Biochemist: The target is a ribbon-helix-helix CopG domain-containing protein from Nostoc: MKSKESISYNTDPATMSSAVIAATAMGVSIEEIVRRAIREFASSLQSETRNCKEGRSKATTVYIYDEPTKRILQDTVTRTHLTKSTVVHKCLKKYLECYKLQIKQELEMLKDRLDRAAEVLAA

The starting nanobody, numbered sequentially, is: QVQLQESGGGLVQAGGSLRLSCAASGTISSILLYGWYRQAPGKERELVASILITGTTNYADSVKGRFTISRDNAKNTVYLQMNSLKPEDTAVYYCAVATLSSDDSDSFYDYWGQGTQVTVSS

Modelled complex:
Amino acid sequence: MKSKESISYNTDPATMSSAVIAATAMGVSIEEIVRRAIREFASSLQSETRNCKEGRSKATTVYIYDEPTKRILQDTVTRTHLTKSTVVHKCLKKYLECYKLQIKQELEMLKDRLDRAAEVLAA
Amino acid sequence: QVQLQESGGGLVQAGGSLRLSCAASGTISSILLYGWYRQAPGKERELVASILITGTTNYADSVKGRFTISRDNAKNTVYLQMNSLKPEDTAVYYCAVATLSSDDSDSFYDYWGQGTQVTVSS
């Protein structure tokens, strides 16, 4: 029997807004966006002198089921001395910046598909 | 270049209503999303509401059920209907717009308005 690992993390309002947009555009959950961000960017994180939440909104909880992502997260915490929350926040920021244009393109394509469907129904 | 002009702010009694407007002008291709943000003195700017080109809306928990975001694509304008206003809604409200652009910003929004003051007296 597997249990979810819940991770509460803090992020700023702009990052949270962008994560919601990314999830909508890509047709996935926010949890999936977070998992992708951890898997791709956790290895690039470096140690910092402090774990700071300055400028961040209320904590958001995500659930991680897959063992590879849990292991990457814990290994990164051990290597960097960052909290889980800070690791998630930094990975998410890197993901959203890296894929900003692709996310925007997916959103425009989604709108085009919806418009074509509406035209077919009106004909 | 896109320019944003907010209007509709002002002073209102608690329990009252205001309707904010933000008109986008200039070289406008596709506006992928609009956002309304607010910033109270001594606080960080926070999301109030957003509306995607698809019509999908998102609201901060503190305003759900009281505020409604809508857009008029023909006028390139976004609206924020604010009902049941409370003193804690007092802030400068900013609109923001995302288009298809590739800049170095760490935000999806490419353009921001100058803001409009909303003051809710008790």
């Amino acid at each position: 029997m597997k249990s979810k690992e819940s991770i509460s993390y803090n992020t700023d309002p702009a990052t949270m807004s962008s994560a919601v947009i990314a999830a909508t555009a890509m047709g996935v959950s926010i949890e999936e966006i977070v998992r992708r961000a951890i898997r791709e960017f956790a290895s690039s994180l470096q140690s910092e002198t402090r774990n700071c939440k300055e400028g961040r909104s209320k904590a958001t909880t995500v659930y991680i089921y897959d063992e590879p992502t849990k292991r990457i997260l814990q290994d990164t915490v051990t290597r960097t001395h960052l909290t889980k929350s800070t690791v998630v926040h930094k990975c998410l920021k890197k993901y959203l910046e890296c894929y900003k244009l692709q996310i925007k393109q997916e959103l425009e394509m989604l709108k085009d598909r919806l418009d074509r469907a509406a035209e077919v129904l009106a004909a | 270049q896109v320019q944003l002009q907010e209007s509709g702010g002002g002073l209102v009694q608690a329990g009252g209503s205001l309707r904010l407007s933000c008109a986008a002008s200039g070289t406008i291709s596709s506006i992928l999303l609009y956002g309304w943000y607010r910033q109270a003195p001594g606080k960080e700017r926070e999301l109030v509401a957003s509306i995607l080109i698809t019509g999908t809306t998102n609201y901060a928990d503190s305003v759900k059920g009281r505020f409604t975001i809508s857009r008029d694509n023909a006028k390139n304008t976004v609206y924020l209907q604010m009902n049941s206003l409370k003193p804690e809604d007092t802030a400068v409200y900013y609109c923001a717009v995302a288009t298809l652009s590739s800049d170095d910003s760490d935000s999806f929004y490419d353009y921001w308005g100058q803001g409009t003051q909303v003051t809710v007296s008790s």

Structural biologist: Every structure and change in binding here comes from computation, not measurement.

Biochemist: What do S30→D and L100→Q do? Binder S30 hydrogen-bonds to target E108, and binder L100 rests against target K104, Q105 and E108.

Structural biologist: Predicted binding is much weaker, with no reliable pose. Aspartate may repel that glutamate, and glutamine gives up a greasy contact, but the effects can't be separated.

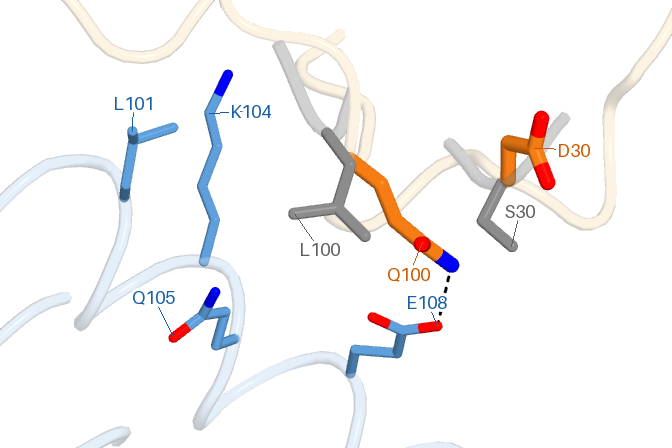
S30→D and L100→Q near target K104, Q105 and E108, with old side chains gray, new ones orange and target residues blue. Here and below, any dashes link polar atoms that lie close in one sampled model; the description keeps to bonds found in a majority of the models.

Biochemist: And S101→T, where the CDR3 serine only grazes target K104?

Structural biologist: The ranking is essentially unchanged, so serine stays. Threonine makes a backbone hydrogen bond to K104, which seems to add little.

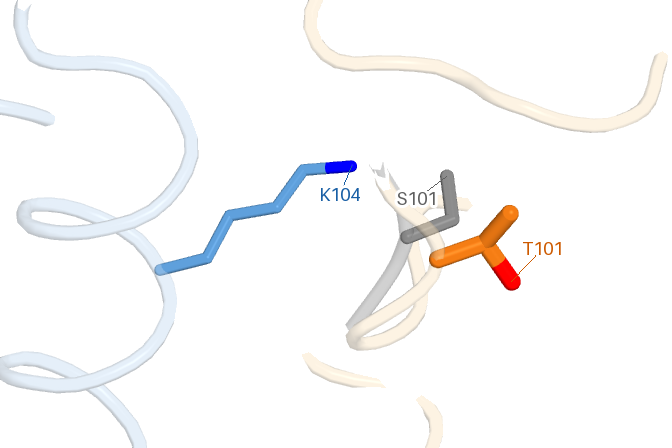
S101→T beside target K104.

Biochemist: In CDR2, T54 touches target L110, K111 and L114. How does T54→L fare?

Structural biologist: It ranks lower and is dropped. Leucine keeps both target leucines but loses K111, although binder D103 gains a backbone hydrogen bond to target K100. The longer side chain may fit less well.

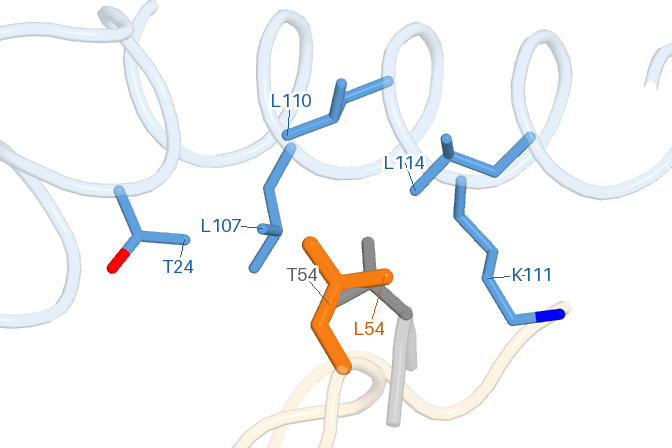
T54→L near target L110, K111 and L114.

Biochemist: Take L33→I, N58→Y and F108→L together. L33 touches target I21, N58 brushes target V20, and F108 sits among target S18, I21, K100, I103 and K104.

Structural biologist: Predicted binding is stronger, making this the current lead. I33 adds target L107, while Y58 and framework L47 meet target S17. Binder L108 loses side-chain contact with I103 and K104 but keeps the backbone bond to K104. Broader packing may help, though no single swap can take the credit.

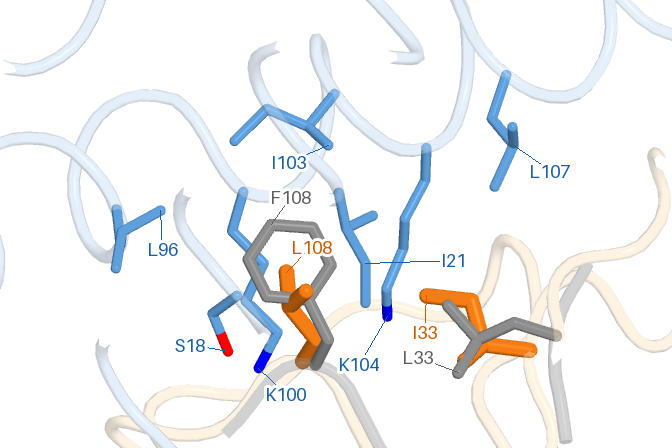
F108→L and L33→I near target I21, I103, K104 and L107.

Biochemist: What about D103→W with D110→E? These CDR3 aspartates form salt bridges to target K100 and K104, respectively.

Structural biologist: The design ranks far below the current lead, and the pose shifts. W103 lodges among target S18, I21, K100, I103, K104 and L107, E110 finds no steady partner, and binder L32 slides toward target L107 and K111. The new packing apparently can't replace the salt bridges.

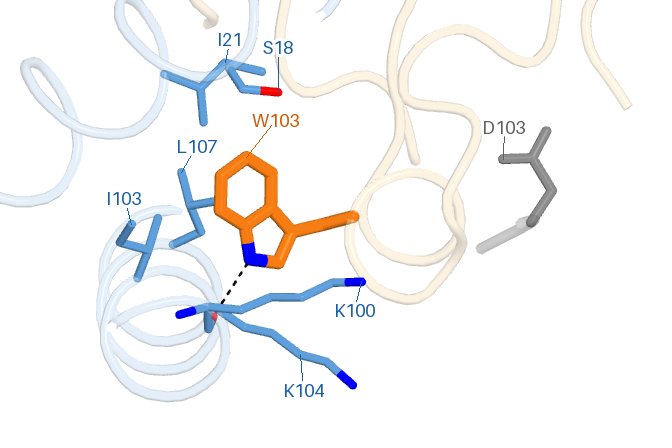
D103→W near target I21, K100 and K104, with the old binder laid onto the new pose.

Biochemist: Suppose we combine L32→A, Y58→N and L108→F. L32, in CDR1, lies against target K104 and E108, Y58 against target S17, and L108 against target S18, I21 and K100.

Structural biologist: Predicted binding is far weaker, with no dependable placement. Two swaps merely restore starting residues, so I suspect alanine, which is too short to cover what leucine does.

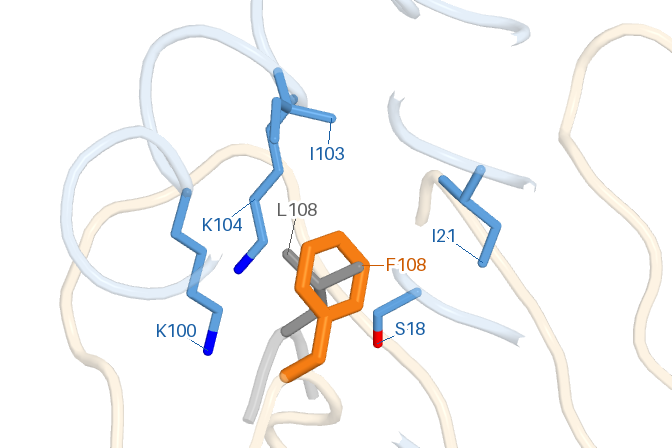
L108→F near target S18, I21, K100, I103 and K104.

Biochemist: How about L32→V with T54→A, trimming the side chains on target K104 and E108 and on target L110, K111 and L114?

Structural biologist: That ranks much lower, and the pose is uncertain. Either swap could leave a gap against the target helix.

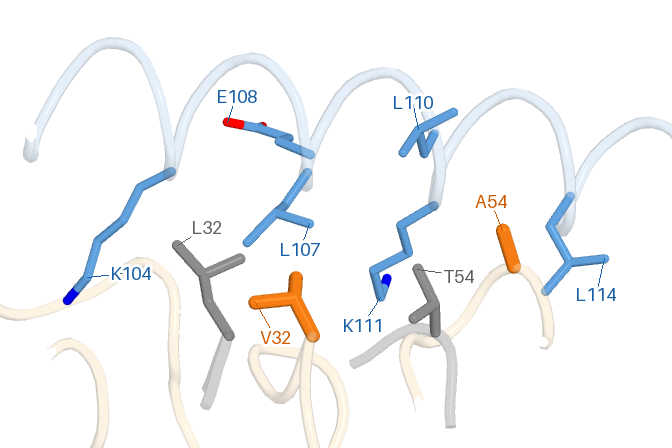
L32→V and T54→A along target K104, E108, L110, K111 and L114.

Biochemist: Back to the aspartates paired with target K100 and K104. What comes of D103→N and D110→K?

Structural biologist: Much weaker predicted binding, without a trustworthy pose. One negative charge is removed and the other reversed, which probably suits those lysines poorly.

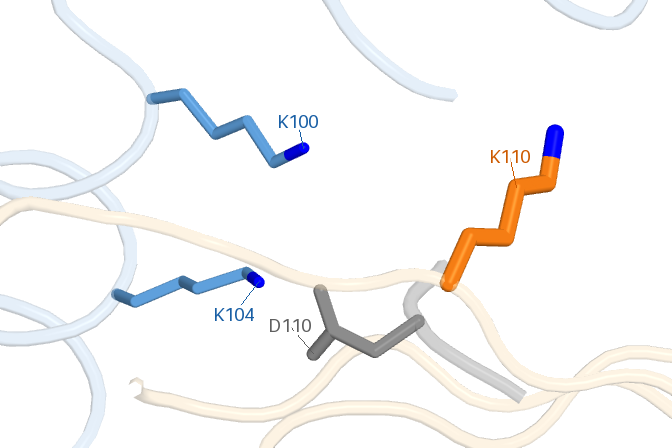
D110→K near target K100 and K104, with the variant laid onto the earlier design's pose.

Biochemist: And D110→R alone, at the salt bridge to target K104?

Structural biologist: It also ranks far lower, with no settled pose. This isolates the position: losing aspartate and facing lysine with another positive charge is likely enough to disrupt the interface.

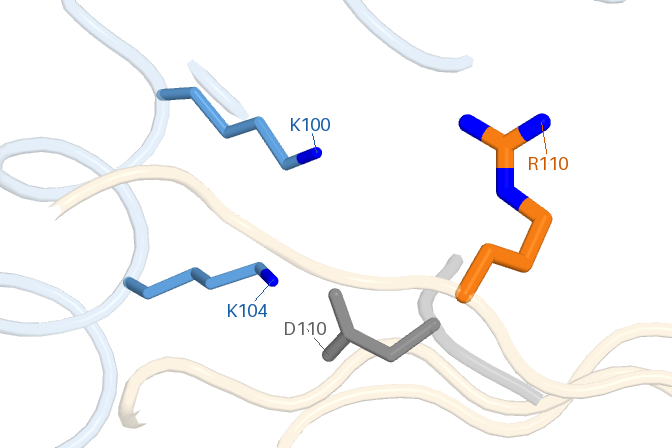
D110→R near target K100 and K104, with the variant laid onto the earlier design's pose.

Biochemist: Consider L52→F and T54→F. L52 touches target I21, T24 and L107, and T54 still meets target L110, K111 and L114.

Structural biologist: Predicted binding is considerably weaker, and the binder can't be placed reliably. The patch is largely hydrophobic, but two rings may crowd it.

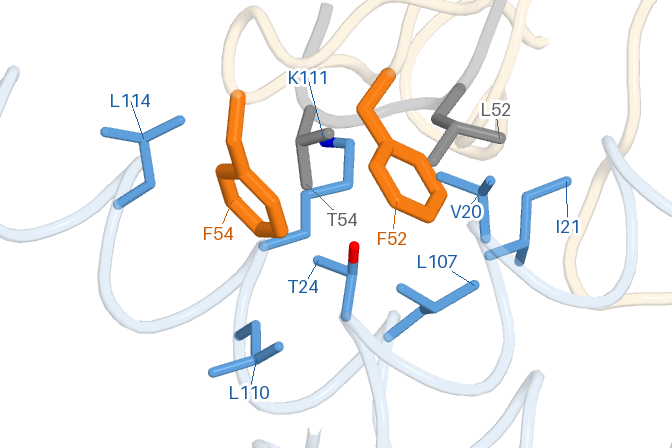
L52→F and T54→F near target I21, T24, L107, L110 and L114.

Biochemist: What happens with L32→G, I53→Q and L108→F? L32 covers target K104 and E108, I53 target L107 and K111, and L108 target S18, I21 and K100.

Structural biologist: The design ranks far lower and has no convincing pose. Glycine removes a side chain and glutamine makes a hydrophobic contact polar, so either could be responsible.

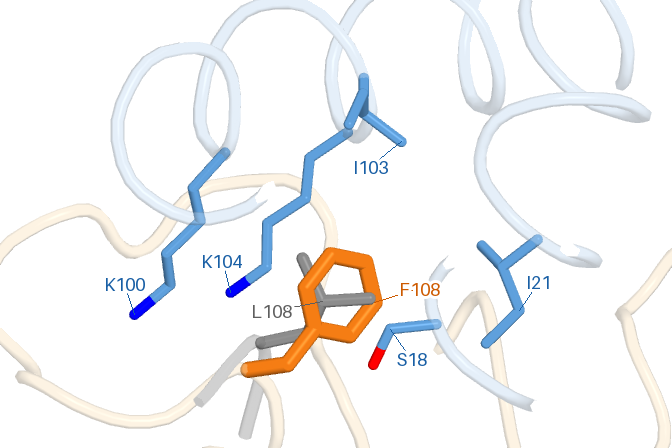
L108→F among target S18, I21, K100, I103 and K104.

Biochemist: At those same L32 and L108 contacts, what about L32→Y and L108→M?

Structural biologist: Predicted binding is again much weaker, with the pose unresolved. Tyrosine may be too bulky where smaller residues also accompany losses, though methionine could contribute.

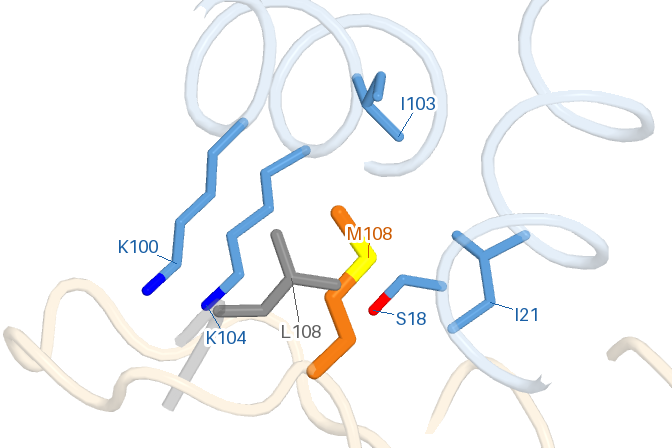
L108→M near target S18, I21 and K100.

Biochemist: Now T54→V, facing target L110, K111 and L114, with L108→F, facing target S18, I21 and K100?

Structural biologist: This ranks higher and becomes the current lead. V54 keeps threonine's contacts and adds target L107, while F108 regains target I103 and K104. Elsewhere, Y58 reaches target M16, binder D61 and K64 approach target K58, and L47 leaves target S17. Valine offers threonine's shape without the hydroxyl, and the ring probably fills its pocket better, but neither swap is isolated.

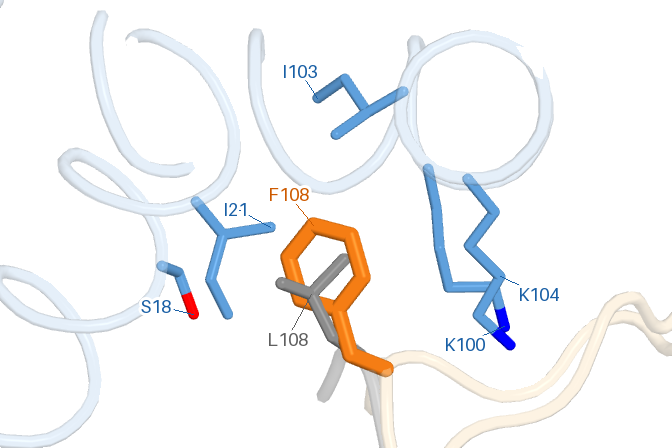
L108→F with target S18, I21, K100, I103 and K104.

Biochemist: In CDR3, T99 makes a backbone hydrogen bond to target K104. What does T99→R do?

Structural biologist: Predicted binding is far weaker. That bond survives, but binder D103 loses its salt bridge to target K100. Arginine may disturb the loop or compete for its acidic residues.

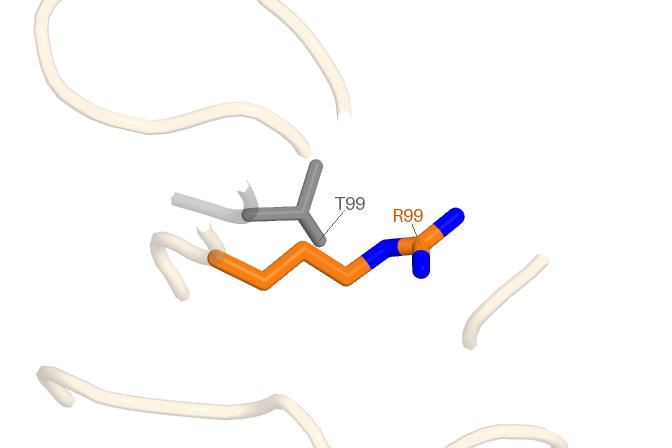
T99→R, with no target residue close enough to be drawn.

Biochemist: And L52→Q, where leucine contacts target I21, T24 and L107?

Structural biologist: Predicted binding is stronger, so this is now the current lead. Glutamine keeps I21 and T24 and lets go of L107. The contacts don't explain the gain.

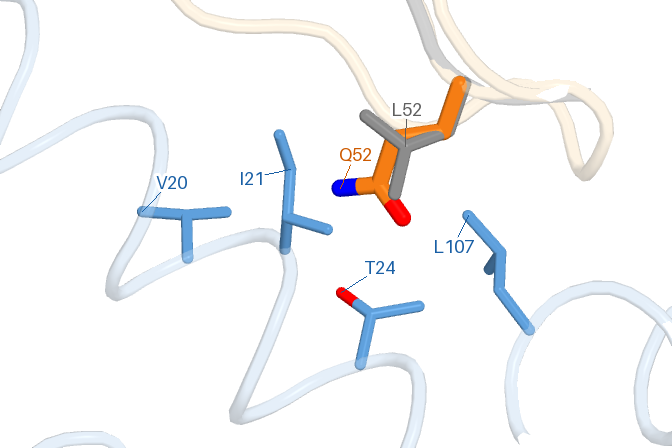
L52→Q near target I21, T24 and L107.

Biochemist: What about L32→W alone, against target K104 and E108?

Structural biologist: It ranks far lower, with no credible pose. Tryptophan is probably too large for a spot that seems matched to leucine.

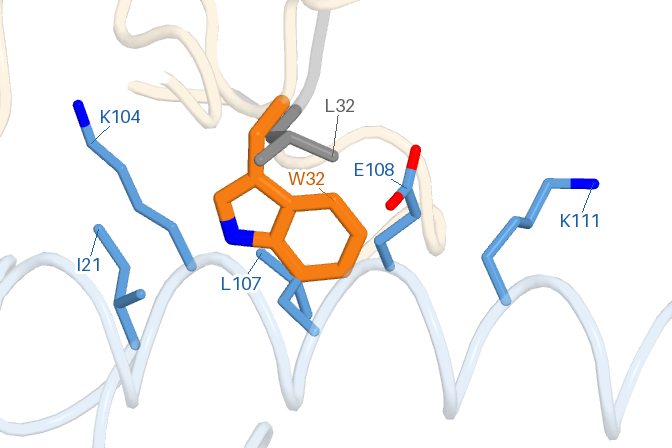
L32→W near target K104 and E108, with the variant laid onto the earlier design's pose.

Biochemist: Which design is best overall?

Structural biologist: The one carrying L33→I, L52→Q, T54→V and N58→Y, with F108 restored. It ranks far above the start and has a confidently predicted interface.

Its sequence is: QVQLQESGGGLVQAGGSLRLSCAASGTISSILIYGWYRQAPGKERELVASIQIVGTTYYADSVKGRFTISRDNAKNTVYLQMNSLKPEDTAVYYCAVATLSSDDSDSFYDYWGQGTQVTVSS

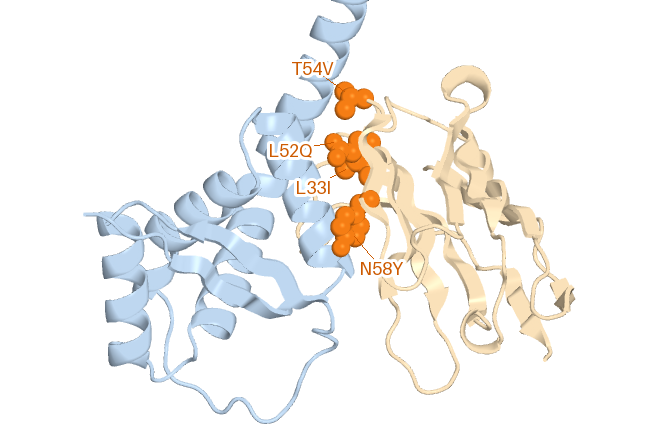
The final complex, with the target pale blue, the binder pale orange and side chains that differ from the start as orange spheres.

Biochemist: So what does this target want from a binder?

Structural biologist: The predictions favor an acidic CDR3, with D103 and D110 pairing with target K100 and K104, backed by backbone hydrogen bonds from binder T99, S105, S107 and F108. They also favor closely fitted hydrophobic side chains: F108 between target I21 and I103, L32 and L100 over target K104 and E108, and I33, I53 and V54 around target L107. Binder Y58 lies along target P13, M16, S17 and V20, and glutamine beats leucine at binder position 52.

Within the binder, they argue against arginine at 99 or 110, and against leucine or probably anything bulkier at 54. Every design replacing L32 or either of those aspartates ranks far lower, although most carry other swaps too.